Residue replacements in a nanobody against a thioesterase-like protein

The target is a bacterial fluoroacetyl-CoA-specific thioesterase-like domain-containing protein.

Target sequence: MSTTNRIAPGLEGRLERVVDDRLITMHVGGRGVFATPAMIGLMEGASHKSVEDLLPEGHTTVGYEVHVRHLAPAAPGSTIVVTSRLTDVKGNKLYFDVACHQGELLLGSGTHKRAIVPADF

Starting nanobody, numbered sequentially like the target: QVQLQESGGGLVQSGGSLRLSCAASRNIFSKLSMGWYRQAPGNQRELVASINEYDKIKYVDSVKGRFTISRDIAENTVYLQMNSLNPEDTAVYYCKGIRYFALERFDYWGKGTQVTVSS

This is the structural model for those sequences.
């Protein structure tokens, strides 16, 4: 399956969230902190969203690789921004750089791979 | 193993409403694209509504404005609210899920629930 010409390096995704109960982990005590799996999930979401409307009919993307470091904590109630940038396209494979910030503070960054796959019901 | 179970079907008069539920075993709904199909006697199954893992929703034209698909991740359940039913909506309604794992596709079907709309 080939990608469309409209899916090319440079496409960007962005999600903004307030860290709430759905995004925290409590195993560190206190009110909790922004959880690494939640950050990764948002990075996947931003990456998918950046290409979703350009996909061939009946297709979606699925993630199959995440290489990400969680570099700083964020407290509940913090506003965080997750970004992605498509860096390469090889067949049905999509390669992204991903990052998460609180203001100017980098909370995490890395790379993410997704594949374009059939989702027709 | 994922199992899907529909409920909420039955007999209703034209103009009435029903709410179908599709419950999944275990906590995997956040990783599934989910859809509702229906099949009337003598017809092929047709997609009615779908919701993907990012909550993007699609409907077939014949049900737009009358049916609403929704998801409750905490209850591991997908719903189909069916309003303004007419006899042409009579069918067995099936829940379907699609999941990819390690780039392999897995399709999951419920057993179906009968919806019958009388004149």
């Amino acid at each position: 399956m080939s990608t469309t010409n409209r899916i090319a390096p440079g496409l960007e995704g962005r999600l903004e969230r307030v860290v709430d109960d759905r995004l925290i982990t409590m195993h560190v005590g206190g009110r909790g902190v922004f959880a690494t799996p939640a950050m990764i999930g948002l990075m996947e979401g931003a990456s998918h969203k950046s290409v979703e409307d350009l996909l061939p009919e009946g297709h979606t993307t699925v993630g199959y690789e995440v290489h990400v470091r969680h570099l700083a904590p964020a407290a509940p109630g913090s506003t965080i921004v997750v970004t992605s940038r498509l860096t390469d396209v090889k067949g049905n494979k999509l390669y992204f750089d991903v990052a998460c910030h609180q203001g100017e503070l980098l909370l995490g960054s890395g790379t993410h791979k997704r594949a374009i796959v059939p989702a027709d019901f | 193993q994922v199992q899907l179970q529909e409920s909420g079907g039955g007999l209703v008069q034209s103009g009435g409403s029903l709410r179908l539920s599709c419950a999944a075993s275990r906590n995997i709904f956040s990783k599934l694209s989910m859809g509702w199909y229906r099949q009337a006697p003598g017809n092929q199954r047709e997609l009615v509504a779908s919701i993907n893992e990012y909550d993007k929703i699609k409907y077939v034209d014949s049900v737009k404005g009358r049916f609403t698909i929704s998801r409750d991740i905490a209850e591991n359940t997908v719903y189909l609210q069916m309003n303004s039913l007419n006899p042409e909506d009579t069918a067995v309604y099936y829940c379907k899920g699609i999941r990819y794992f390690a780039l392999e596709r897995f399709d999951y079907w419920g057993k179906g629930t009968q919806v019958t709309v009388s004149s």

All structures and binding effects described here are computed predictions, not measurements.

The first variant carries S33M in CDR1, where the binder's serine rests against target Phe121. The replacement makes predicted binding about the same as that of the reference, meaning the best design so far, here the starting one. Met33 keeps the contact and also reaches target Thr60, apparently to little benefit, so Ser33 stays.

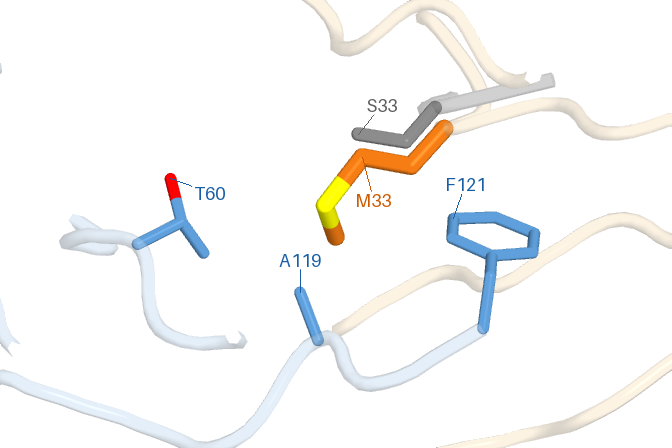
S33M with target Thr60, Ala119 and Phe121, showing the old side chain in gray, the new one in orange and target residues in blue. In every panel, a dashed line is a polar contact in that particular model; the text follows the consensus of the predictions, so the two can differ.

Y100D replaces a CDR3 tyrosine that lies against target Val62, Val117 and Pro118 and hydrogen-bonds to the Pro118 backbone. The binder bearing it is predicted to engage the target far less tightly than the reference does. No reliable pose emerges, but a short, charged side chain probably suits this nonpolar patch poorly.

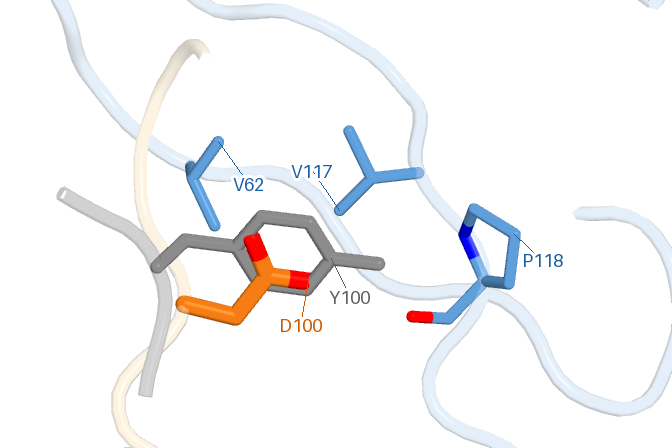
Y100D laid onto the reference pose, with target Val62, Val117 and Pro118.

S50E+Y100F+R105K alters the same tyrosine along with binder Ser50, which touches target Phe121, and binder Arg105, which bonds to the side chain and backbone of target Asp120. Predicted binding is sharply down against the reference. The variant cannot be placed with confidence, and the loss cannot be assigned to any one replacement.

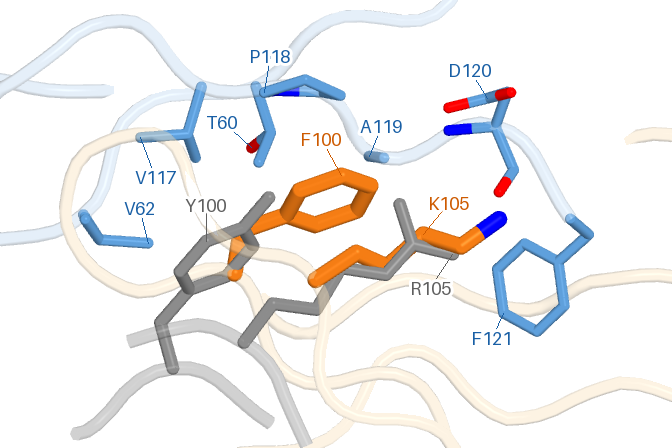
Y100F and R105K laid onto the reference pose, with target residues including Val62, Pro118 and Asp120.

S50T+Y54G+K56R changes three CDR2 residues. Besides the Ser50 contact, binder Tyr54 lies against target Gly45 and His48 and hydrogen-bonds to Arg114, while binder Lys56 touches target Glu52 and forms a salt bridge with Asp53. Carrying these replacements, the binder forms a weaker predicted interaction than the reference. Thr50 still meets Phe121 and Arg56 pairs with both acids, but Gly54 has no lasting contact. Loss of the ring is a plausible cause, though it is not isolated here.

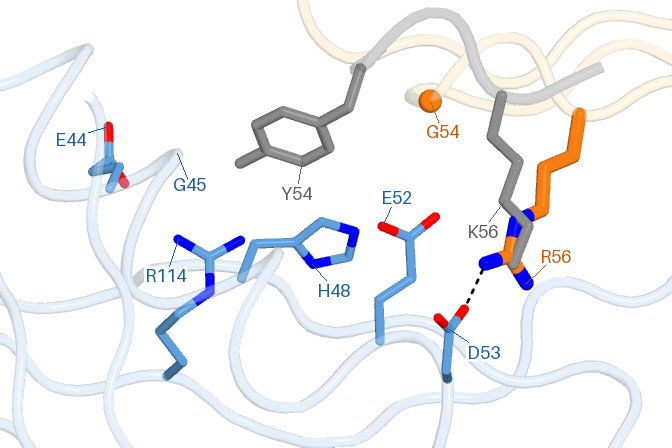
K56R and Y54G with target residues including Gly45, His48, Glu52, Asp53 and Arg114.

Y100I puts a branched aliphatic residue in place of the binder tyrosine covering target Val62, Val117 and Pro118. It leaves the nanobody a much weaker predicted binder, with an uncertain pose. Nonpolar character alone seems insufficient, so the ring's reach, its hydroxyl or both may matter.

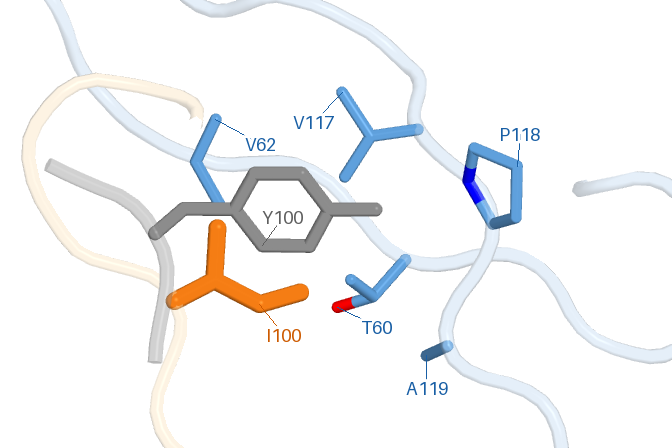
Y100I with target Thr60, Val62, Val117, Pro118 and Ala119.

R105S exchanges the CDR3 arginine that forms a salt bridge and a backbone hydrogen bond with target Asp120. Here the replacement greatly lowers predicted binding. The new contacts cannot be established, but serine lacks the charge and length that pairing with the aspartate presumably requires.

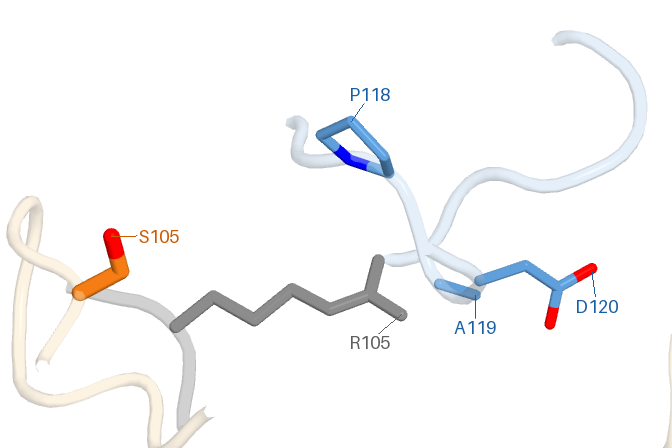
R105S with target Pro118, Ala119 and Asp120.

L103F enlarges a CDR3 leucine that leans on target Tyr64. It makes predicted binding weaker. The model settles on no dependable arrangement, so a poorer fit of the rigid ring beside Tyr64 is only a possibility.

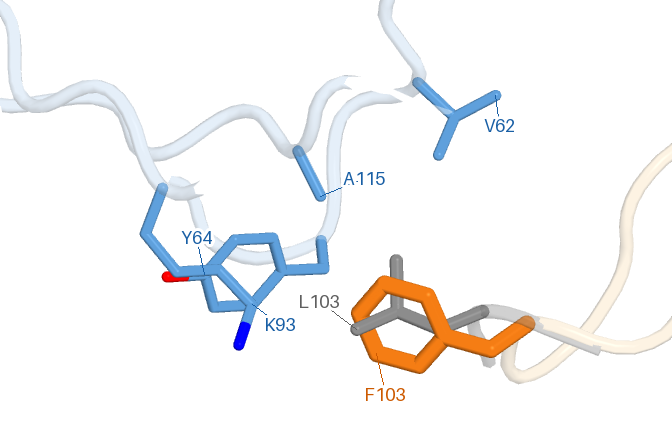
L103F with target Val62, Tyr64, Lys93 and Ala115.

N52L replaces a CDR2 asparagine that hydrogen-bonds to target Glu52. The binder bearing it is expected to engage the target more tightly than the reference does, and becomes the new reference. Leu52 sits against target Ala119 and Phe121, and binder Leu103 gains contact with target Ala115. The bonds from binder Tyr54 to target Arg114 and from binder Lys56 to target Asp53 disappear, suggesting that added nonpolar packing outweighs these polar links.

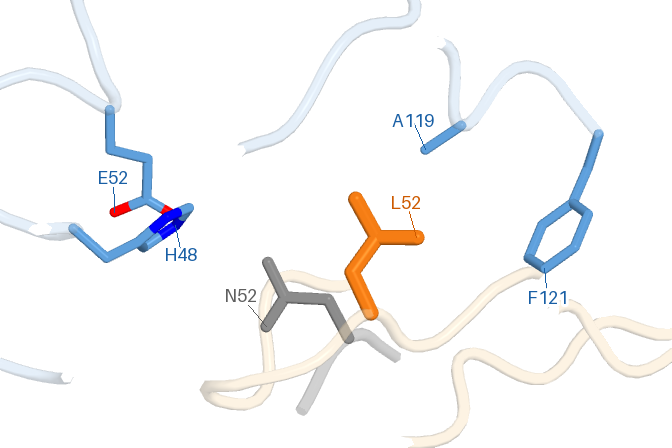
N52L with target His48, Glu52, Ala119 and Phe121.

L32N changes a CDR1 leucine that has no persistent contact with the target. Computed binding is essentially flat against the reference. Asn32 finds no partner either, which probably explains the indifference, and Leu32 is kept.

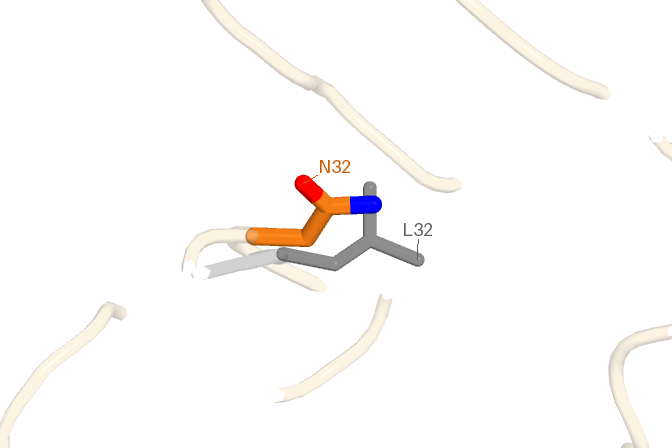
L32N, with no target residue near enough to draw.

R105G removes the binder side chain that pairs with target Asp120, at a position that now also hydrogen-bonds to the target Pro118 backbone. Carrying it, the binder forms a far weaker predicted interaction than the reference. Its placement is unresolved. Glycine may loosen the loop, but the similar result with serine points to loss of the arginine itself.

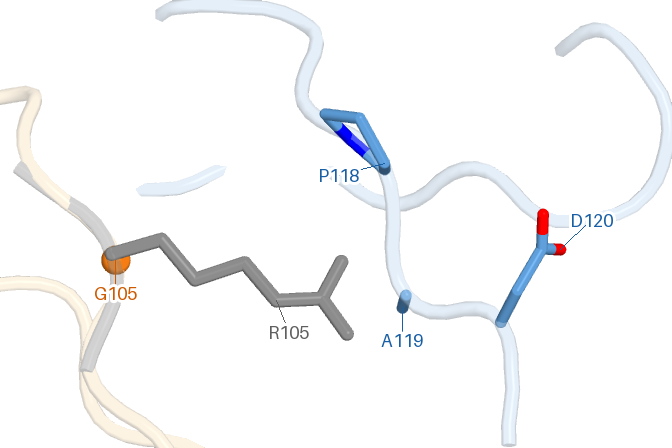
R105G with target Pro118, Ala119 and Asp120.

Y54A+Y100W+L103Q changes the binder residues that cover, respectively, target Gly45 and His48, Val62 and Val117, and Tyr64 and Ala115. The combination leaves the nanobody a much weaker binder in the prediction. No trustworthy pose is available, and lost packing, added bulk and added polarity could each contribute.

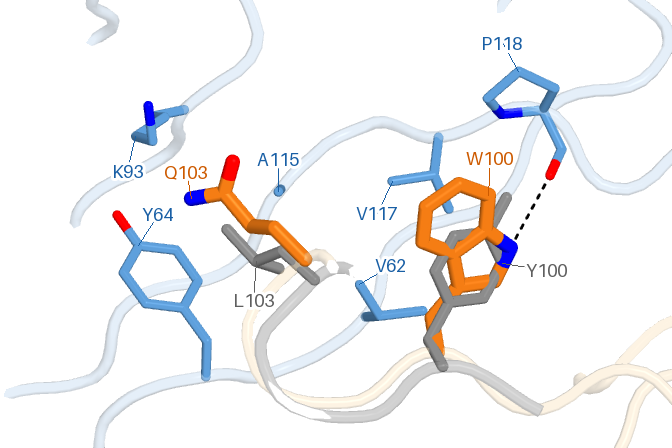
Y100W and L103Q with target residues including Val62, Tyr64, Ala115 and Val117.

R99L+F101I+A102G alters three CDR3 residues, none in steady contact with the target. Here the replacements raise predicted binding, and all three enter the reference. Leu99 and Ile101 still lack stable contacts, Gly102 only grazes target Val62, Gly63 and Tyr64, and binder Leu103 loses target Ala115. These contacts do not explain the gain. A more suitable loop shape is possible, but no single replacement can be credited.

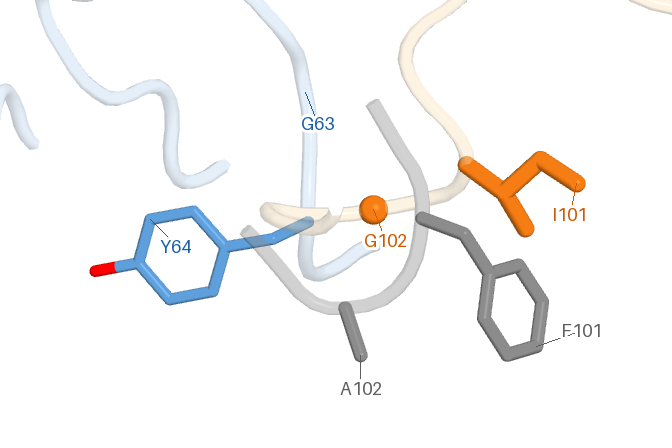
A102G and F101I with target Gly63 and Tyr64.

G35I+L52R+G102A restores alanine at the lightly contacting binder position 102 and replaces binder Gly35 and Leu52, which respectively brush and press against target Phe121. The set makes predicted binding weaker. Arg52 hydrogen-bonds to the backbones of target His59 and Phe121, Ile35 skims target Asp120, and Ala102 has no stable contact. Binder Tyr37 and Lys96 gain bonds to Asp120 but, like Ser33, lose their packing on Phe121, which now meets binder Lys58. Disturbed seating of that ring may account for the decline.

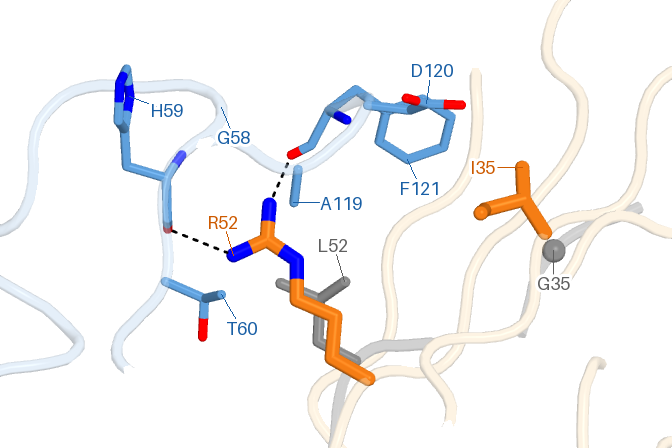
L52R and G35I with target residues including His59, Asp120 and Phe121.

G35N+K56A+L103Y replaces binder Gly35 and Lys56, in marginal contact with target Phe121 and Glu52 respectively, and binder Leu103, which rests on target Tyr64. This variant is predicted to engage the target far less tightly than the reference does. Asn35 grazes target Asp120, Ala56 touches Glu52, and Tyr103 lies against target Lys93 and Ala115, hydrogen-bonding to the lysine. Phe121 again shifts toward binder Lys58, leaving Ser33, Tyr37 and Ser50. Both variants that enlarge position 35 thus rearrange this site, hinting that glycine leaves needed room, although neither isolates the effect.

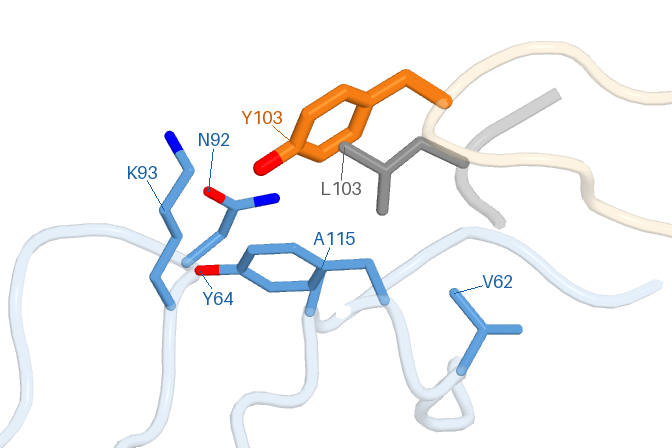
L103Y with target Val62, Tyr64, Asn92, Lys93 and Ala115.

I98A shortens a CDR3 isoleucine that contacts target Ala119 and Phe121. Modelled binding is down against the reference. Ala98 retains Phe121 but no longer reaches Ala119, so the loss likely reflects less buried nonpolar surface.

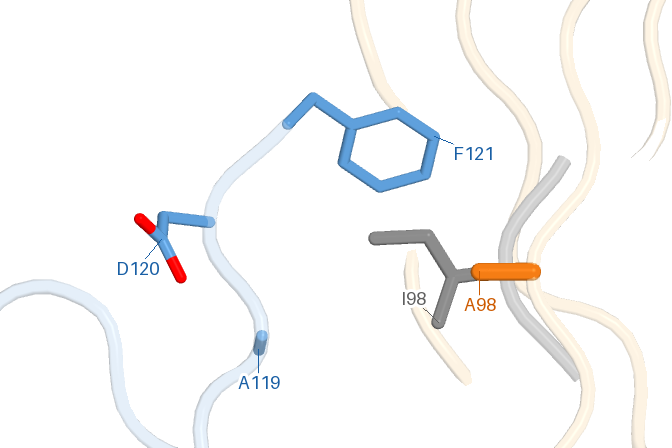
I98A with target Ala119, Asp120 and Phe121.

Y54D substitutes an acid for the CDR2 ring lying on target helix residues Gly45 and His48. Carrying it, the binder forms a much weaker computed interaction than the reference. Asp54 sits near target Glu52, and repulsion between the like charges probably compounds the lost packing. A new hydrogen bond from binder Lys56 to the Glu52 backbone does not compensate.

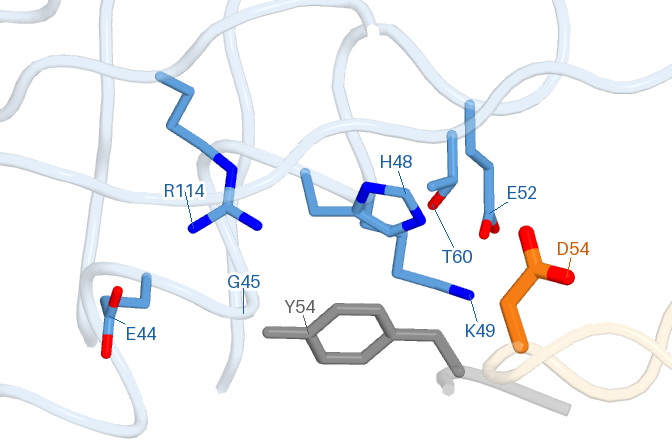
Y54D with target residues including Gly45, His48, Lys49 and Glu52.

L52R, on its own, replaces the binder leucine that rests against target Phe121. It leaves the nanobody a weaker predicted binder. Arg52 instead touches target Gly58 and hydrogen-bonds to the His59 backbone. Together with the asparagine comparison, this suggests that nonpolar contact with Phe121 is worth more here than a hydrogen bond.

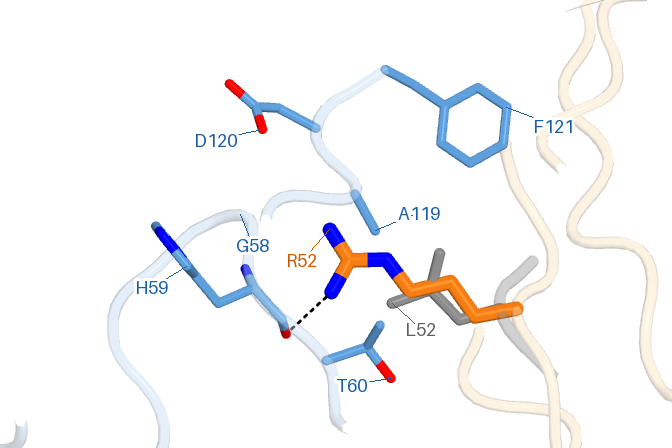
L52R with target residues including Gly58, His59 and Phe121.

D55G replaces a CDR2 aspartate that has no regular partner on the target. Here the replacement raises predicted binding and is carried forward. Gly55 also lacks a steady contact, so direct interactions offer no explanation. Glycine may ease the turn of the loop, or removing a negative charge may help against a target bearing the acidic Glu52, Asp53 and Glu57.

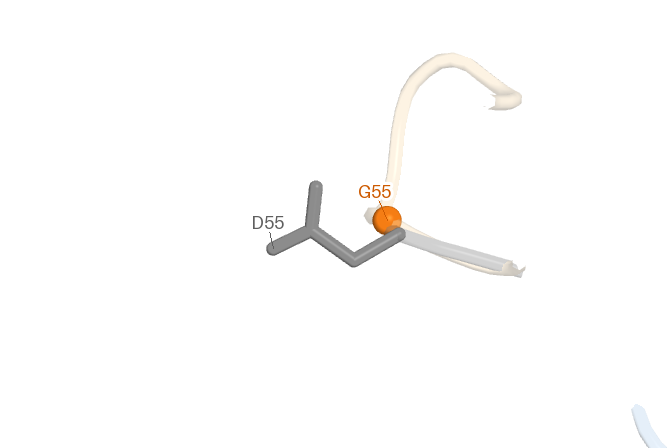
D55G, with no target residue near enough to draw.

The best design overall carries N52L+D55G+R99L+F101I+A102G. It is predicted to bind far better than the starting nanobody, and its interface is modelled with confidence.

Final sequence: QVQLQESGGGLVQSGGSLRLSCAASRNIFSKLSMGWYRQAPGNQRELVASILEYGKIKYVDSVKGRFTISRDIAENTVYLQMNSLNPEDTAVYYCKGILYIGLERFDYWGKGTQVTVSS

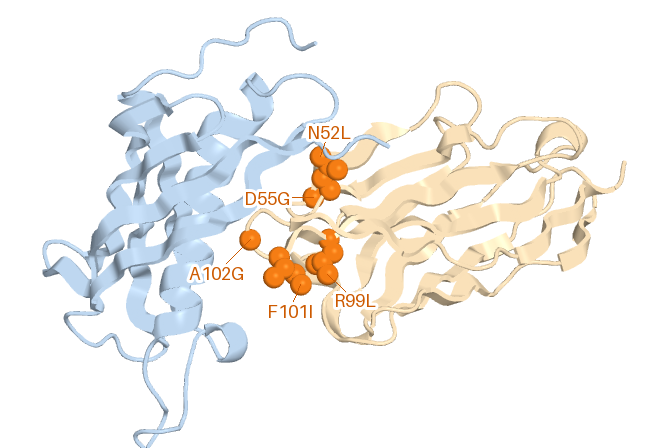
The final complex, with the target in pale blue, the binder in pale orange and side chains that differ from the start as orange spheres.

The predictions favor a binder that encloses the target's terminal Phe121, using Ser33, Tyr37, Leu47, Ser50, Leu52, Lys96 and Ile98. Within this site, sizeable aliphatic side chains suit positions 52 and 98. Around it, the binder's Tyr100 covers target Val62 and Val117 and bonds to the Pro118 backbone, its Arg105 pairs with target Asp120, its Tyr54 lies on the target helix, and its Leu103 meets target Tyr64. Binder Lys58 adds a salt bridge to target Glu57, though no variant tests it. Away from firm contacts, glycine is favored at binder position 55, as are Leu99, Ile101 and Gly102 as a group.

The predictions disfavor aspartate or isoleucine at binder position 100, small uncharged residues at 105, an acid at 54, arginine at 52, alanine at 98 and phenylalanine at 103. More tentatively, they favor keeping glycine at 35. Added polar bonds do not appear to make up for lost packing around target Phe121 or along the helix.